Q: What surface does this minibinder cover on its target, the regulatory protein MarR from Chloroflexus?

Target: MTPSGSEQHRMIQEVYVLLDDGDRRVLRQFQLNPTQYAALLLLAEHNGVRLSDLSEYLLIDKSSTTRLVDRLSALGLVERIADASDRRVQRIVLTRQGREHLGVVRSAFTESVRRRWSTLDSTEHETLIRLLLKLRRELTILQHGTNGVKGGDISPERD

Starting binder: SFTKEEKEFLGFLFLKKLYRLYKKLDSSGGSEESREKLYEWALSRYEKMKDDFDPESRIFIESFIRSIKKR

Structure prediction before any mutation:
Amino acid sequence: MTPSGSEQHRMIQEVYVLLDDGDRRVLRQFQLNPTQYAALLLLAEHNGVRLSDLSEYLLIDKSSTTRLVDRLSALGLVERIADASDRRVQRIVLTRQGREHLGVVRSAFTESVRRRWSTLDSTEHETLIRLLLKLRRELTILQHGTNGVKGGDISPERD
Amino acid sequence: SFTKEEKEFLGFLFLKKLYRLYKKLDSSGGSEESREKLYEWALSRYEKMKDDFDPESRIFIESFIRSIKKR
Repeated sequence: MTPSGSEQHRMIQEVYVLLDDGDRRVLRQFQLNPTQYAALLLLAEHNGVRLSDLSEYLLIDKSSTTRLVDRLSALGLVERIADASDRRVQRIVLTRQGREHLGVVRSAFTESVRRRWSTLDSTEHETLIRLLLKLRRELTILQHGTNGVKGGDISPERD
Repeated sequence: SFTKEEKEFLGFLFLKKLYRLYKKLDSSGGSEESREKLYEWALSRYEKMKDDFDPESRIFIESFIRSIKKR
């Protein structure tokens, strides 16, 4: 008798909620949310980012981006500078304090993730990711399977 | 450069934001025109960021973006 899957369906959703909340809680200790943390990571990696580019990277509108930058600036983590080639364009950079603060946040975030997953041993980790990849593959196939199926399971006479 | 964990974080944040927009479109009875606009918008942003994501996230996000046009 094939299991209904209802228990597993509920459990995965509950685990996601707990993991998402865990990320938010560790970042909140530093007065950050996940989008603000992503902004700091992107600014650390890229050399000065235009406000419009940051908006596109974060998938938020320009007004939300402005508020995010204003908040990070109020925390002393970022600053606006004029673009060297176009004075109408502002670029966002990390301050020295912002780079140092980000280093602390990165370490805390990594430790939080490690701790939340530490109840599973290495064999259990390997088994879990294998099962999740198997499920993701099948669910991806089902997502693409409506009338537009490609991938070799369709006989030539159906095309 | 980004650690593997950080690339995974950025990739999943991108996916979550894209999925939220997709759900809003789907819930409103999104037209073929609206799906095409979301597809083009998402692909444009993805192409700018893809090197900041881990390989597994790239594979999944690309597949999801293609699925936006298919209903």

A: A mostly helical surface that mixes hydrophobic and charged side chains, met by the binder's three helices. All structures and outcomes here are computed, not measured.

Q: In the first trial, is the target predicted to be bound less tightly after E56G and S67V in binder helix 3?

A: No, about equally tightly. Glycine gives up the salt bridge to target R136, while valine rests against target Q143 and H144, which serine only grazed. The effects may be small or may cancel. The starting design remains the current lead.

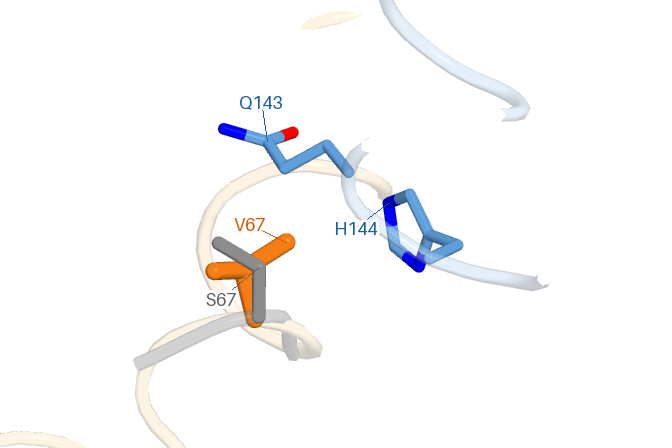
S67V beside target Q143 and H144, with the old side chain gray, the new one orange and target residues blue. Only one of the repeated predictions is pictured each time, with dashes for its possible hydrogen bonds; the text follows the consensus of the predictions, so the two can differ.

Q: Would M49A and D52F, in helix 2, be a predicted step backward?

A: No, a step forward. Alanine keeps methionine's contact with target Y57 but loses L42. Phenylalanine trades aspartate's hydrogen bond to target H46 for packing against L42, H46 and Y57. The ring plausibly suits this hydrophobic patch, with alanine making room, though neither replacement is tested alone. Both enter the current lead.

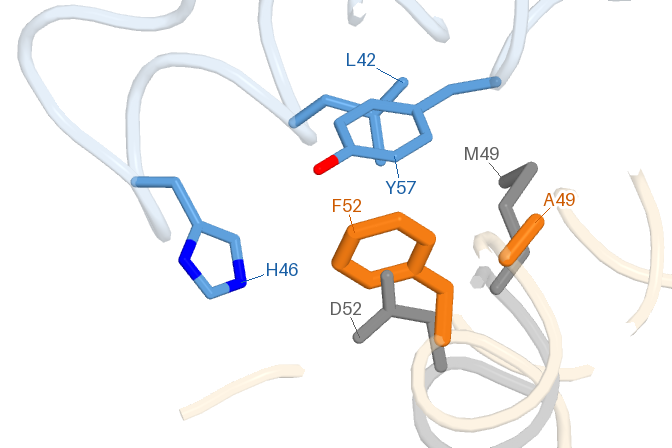
D52F and M49A with target L42, H46 and Y57.

Q: How do F9E in helix 1 and F64K in helix 3 look for predicted binding?

A: Very poor: it deteriorates sharply, and the binder cannot be placed reliably. F9 lay among target P34, Y37, A38 and F109, whereas F64 only brushed Q143. A charge in that hydrophobic pocket is the likelier cause, though losing F64 could also disturb the binder's fold.

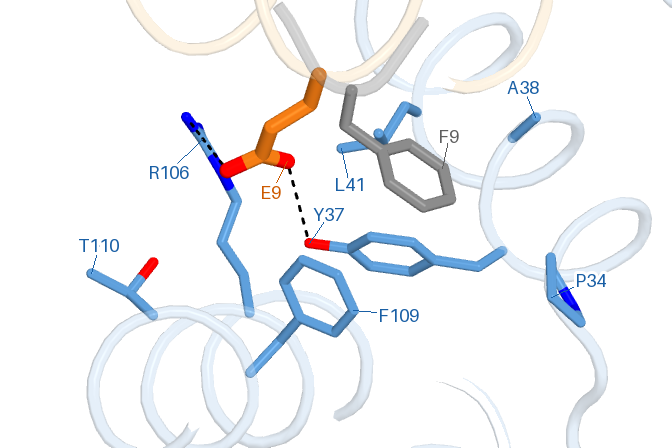
F9E amid target P34, Y37, A38, L41, R106, F109 and T110.

Q: Is the predicted effect of K17E in helix 1 and R66K in helix 3 enhancing, neutral or detrimental?

A: Detrimental. K17 hydrogen-bonds to target T35 and lies along T35, L58 and L59; glutamate keeps only L59. Position 66 loses just a glancing touch on target H144, so an acid beside those leucines seems the greater problem.

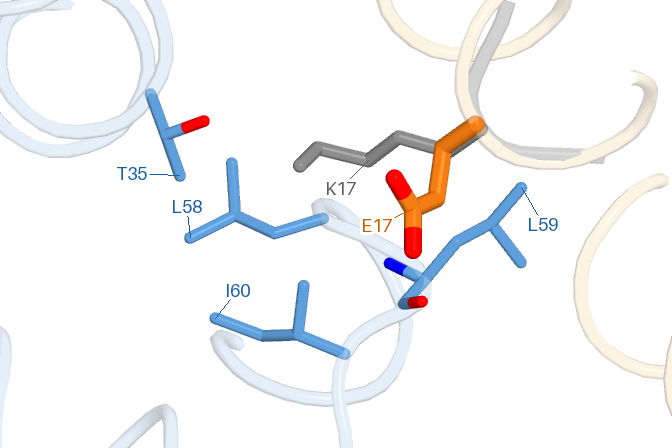
K17E with target T35, L58, L59 and I60.

Q: Is the modelled hold on the target looser after K16T in helix 1 and R66Q?

A: No, about the same. Threonine loses the salt bridge to target D20, and glutamine skims H144 as arginine did. That bridge appears dispensable, perhaps because water competes for such charges. The current lead stays.

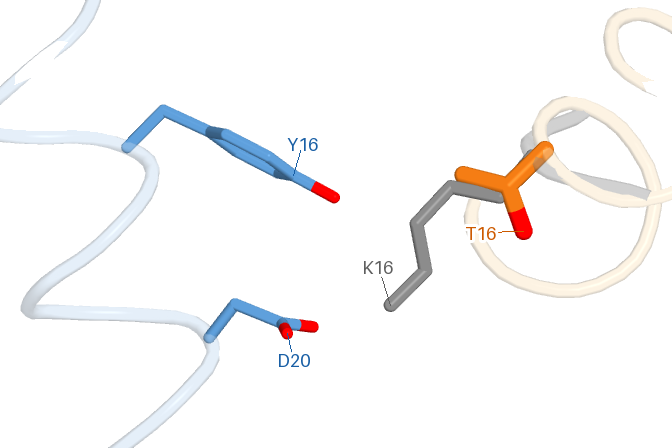
K16T near target Y16 and D20.

Q: Would F14D in helix 1 and S63N in helix 3 set predicted binding back?

A: Yes, severely, leaving no trustworthy bound arrangement. In the current lead, F14 leans on target L59 and S63 hydrogen-bonds to target H144. Aspartate is a poor partner for leucine and may destabilize the binder, but this trial cannot separate the replacements.

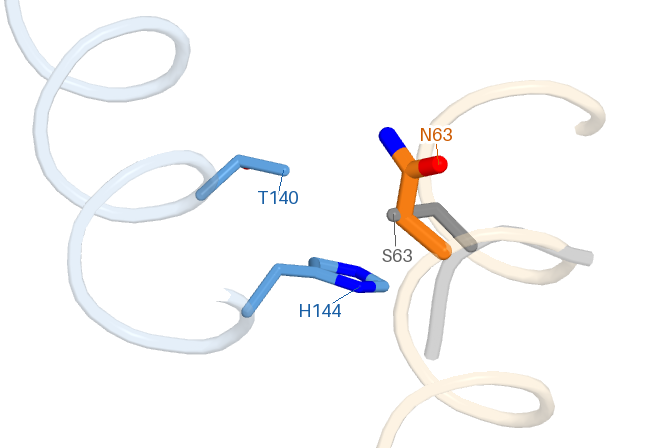
S63N near target T140 and H144, with the variant laid onto the earlier design's pose.

Q: What is the outlook for F2L in the opening loop and L21K in helix 1?

A: Promising: predicted binding improves. Leucine keeps phenylalanine's contacts with target L41 and E45, drops L42 and adds a backbone hydrogen bond to E45. K21 just reaches target L59, where L21 had no lasting contact. Binder S1 gains a backbone hydrogen bond to target R106, E6 packs against R106, and F9 against L41. The smaller residue may let the loop settle, though the credit belongs to the pair. Both join the current lead.

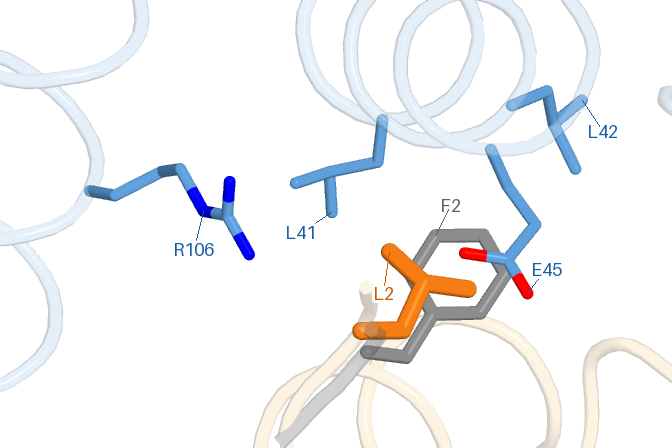
F2L with target L41, L42, E45 and R106.

Q: How would you classify the predicted effect of R66E and S67I in helix 3?

A: Neutral. Position 66 still only grazes target H144, and isoleucine lies against Q143 and H144, as serine already does in the current lead. Extra hydrophobic bulk seems to add little here, and the pair is not kept.

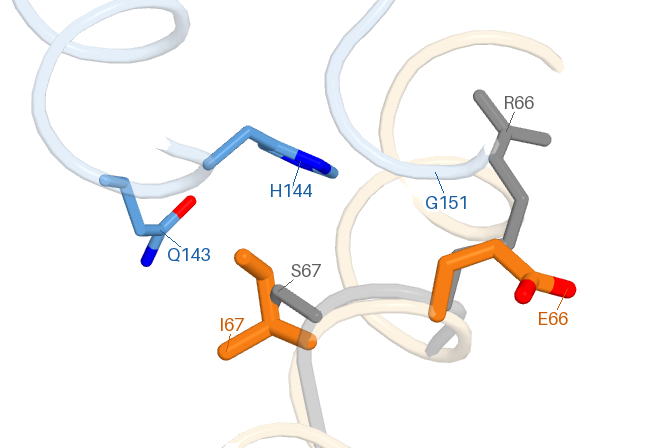
S67I and R66E near target Q143, H144 and G151.

Q: Is binding expected to weaken with E56D and S63E in helix 3?

A: No, it holds level. Binder E56 by now hardly reaches target R136, and the shorter aspartate loses touch. E63 gives up serine's hydrogen bonding to H144 and only brushes T140 and H144, suggesting that this bonding is not essential.

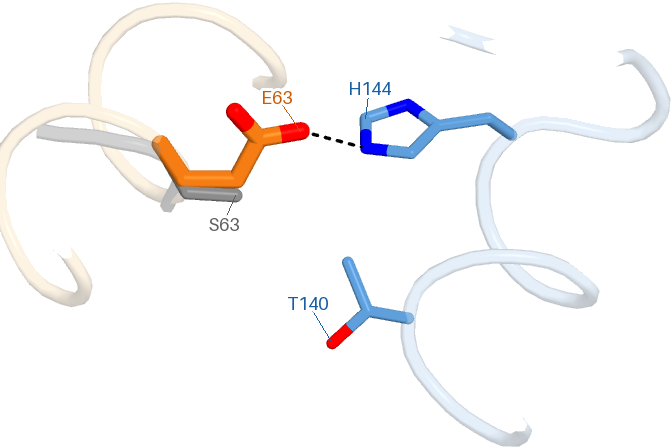
S63E beside target T140 and H144.

Q: Would S63E with R66E be a step backward in the predictions?

A: No, more like standing still. Both positions let go of target H144, and E63 only skims T140. Tolerance of glutamate at 63 again points toward F14D as the cause of the earlier collapse, although asparagine could behave differently.

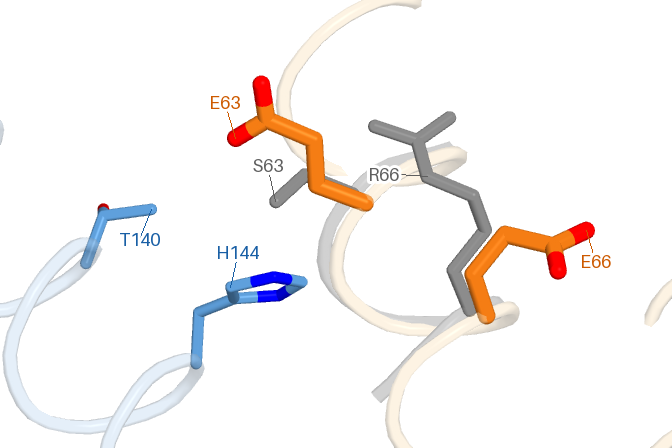
S63E and R66E near target T140 and H144.

Q: How does modelled binding look with D51P in helix 2 and R66E?

A: Unremarkable, essentially unchanged. Position 51 has no lasting target contact before or after, and E66 loses only a faint one with H144. Proline can disrupt helices, but no cost shows here.

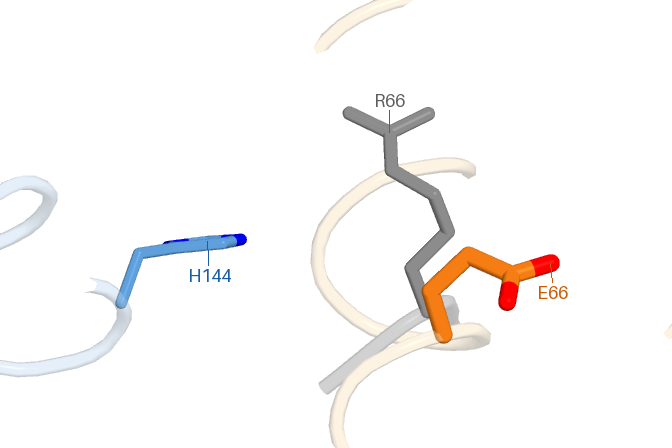
R66E near target H144.

Q: Are L13I in helix 1 and R71H at the binder's tail predicted to be enhancing, neutral or detrimental?

A: Neutral. Isoleucine shifts the packing from target P34 to A38, plausibly an even exchange. Histidine loses a light touch on target D159, while binder K70 gains a hydrogen bond to H144. The current lead stands.

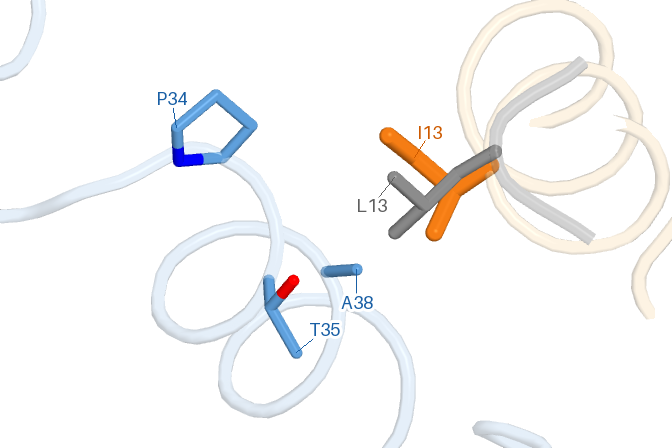
L13I with target P34, T35 and A38.

Q: Will predicted binding be less tight after F9I in helix 1 and A49I in helix 2?

A: Yes, less tight. F9 spans target P34, Y37, A38, L41 and F109; isoleucine reaches only F109, and binder L13 loses P34. I49 adds target L42 to its Y57 contact. The pocket probably needs the ring's size as well as its hydrophobicity, though crowding at 49 may contribute.

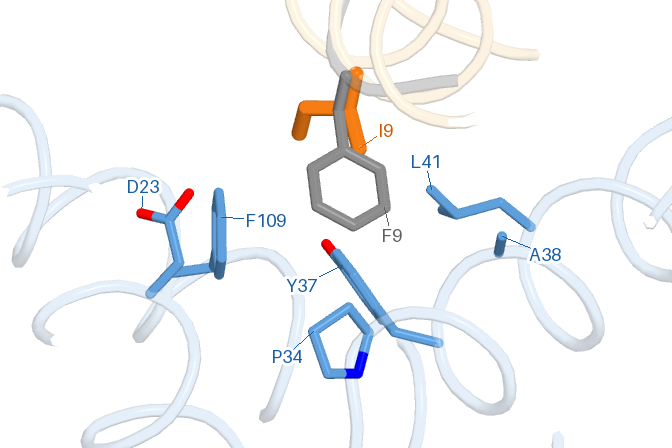
F9I with target D23, P34, Y37, A38, L41 and F109.

Q: Would E6V in helix 1 and S63Q be a predicted setback?

A: Yes, binding is expected to worsen. Valine keeps target L41 but loses the packing and salt bridge with R106, and the backbone hydrogen bonds from binder S1 and L2 disappear. Glutamine loses the hydrogen bonding to target H144, but so did the tolerated glutamate, making E6V the likelier cause.

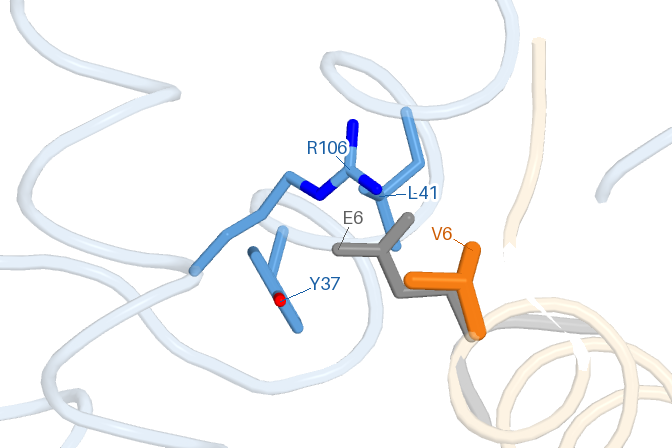
E6V with target Y37, L41 and R106.

Q: How do K48Q in helix 2 and R71Q look in the predictions?

A: Binding is about unchanged. A hydrogen bond replaces lysine's salt bridge and packing with target E56, so a neutral polar partner seems sufficient. Q71 loses only a marginal contact with target D159.

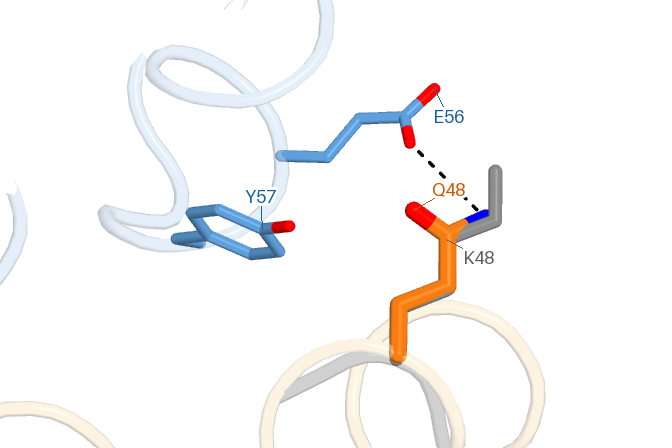
K48Q with target E56 and Y57.

Q: How would you class the computed effect of K17N in helix 1 and K70S in helix 3?

A: Neutral. Asparagine loses target T35 and I60 but keeps L59 and hydrogen-bonds to the L58 backbone, while binder L18 also meets L59. Position 70 swaps a faint touch on target D159 for one on H144. Lysine at 17 thus seems optional, and glutamate may have suffered from its charge or its missing hydrogen bond.

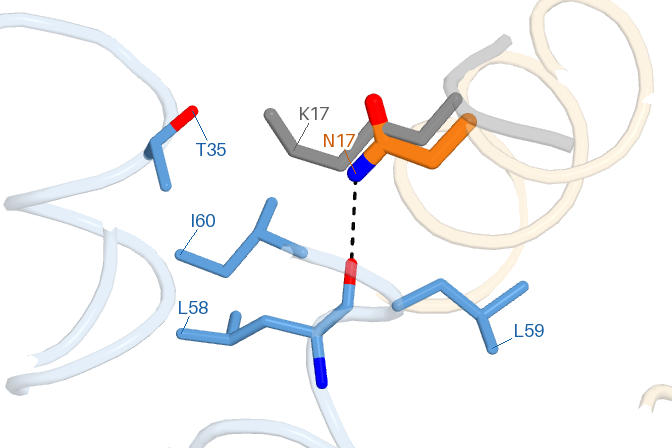
K17N with target T35, L58, L59 and I60.

Q: Is the target predicted to be held less tightly after F60L and K70N in helix 3?

A: No, about equally tightly. Leucine lies against target R136 as phenylalanine did, so the ring appears unnecessary, and N70 drifts from D159 to graze N147. Binder S63 and the F64 backbone gain hydrogen bonds to target Q143, perhaps offsetting packing lost along helix 1. The pair is not kept.

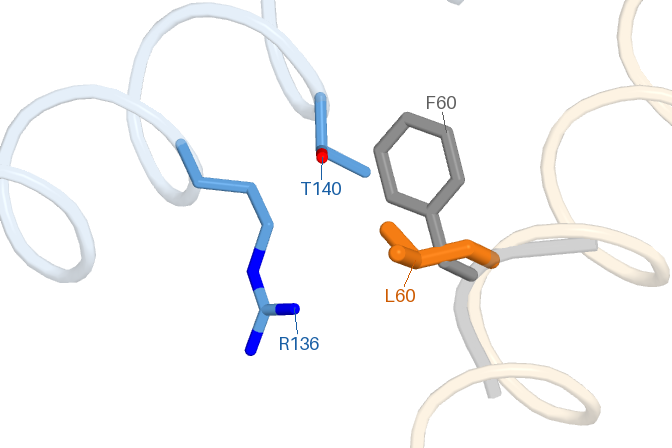
F60L with target R136 and T140.

Q: Which design comes out best?

A: The one carrying F2L, L21K, M49A and D52F. It is predicted to bind better than the start, with a confidently modelled interface.

Final binder: SLTKEEKEFLGFLFLKKLYRKYKKLDSSGGSEESREKLYEWALSRYEKAKDFFDPESRIFIESFIRSIKKR

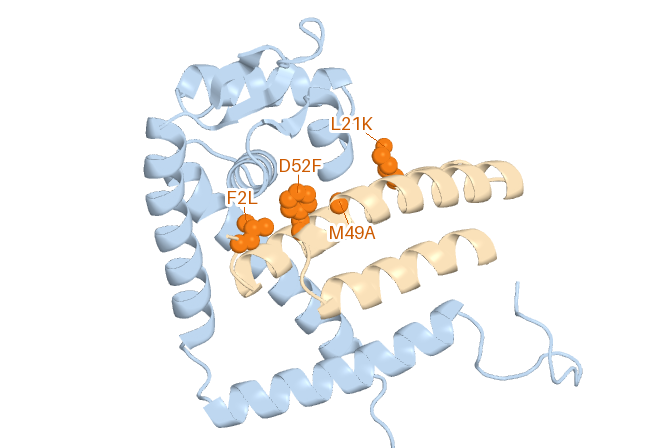
The final complex, with the target pale blue, the binder pale orange and side chains that differ from the start as orange spheres.

Q: What does this target want from a binder?

A: Reading from paired replacements, the predictions favor a large aromatic at binder position 9 for the pocket around target Y37 and F109, and a hydrophobe at 14 against L59. They favor phenylalanine at 52, with alanine at 49, over target L42, H46 and Y57. Glutamate at 6 suits target R106, leucine at 2 (introduced with K21) suits L41 and E45, and position 17 accepts lysine or asparagine, both hydrogen-bond donors. Positions 16 and 48 and much of helix 3's contact face tolerate change without gain. The predictions argue against acids at 9, 14 or 17, a smaller side chain at 9, and losing the acid at 6.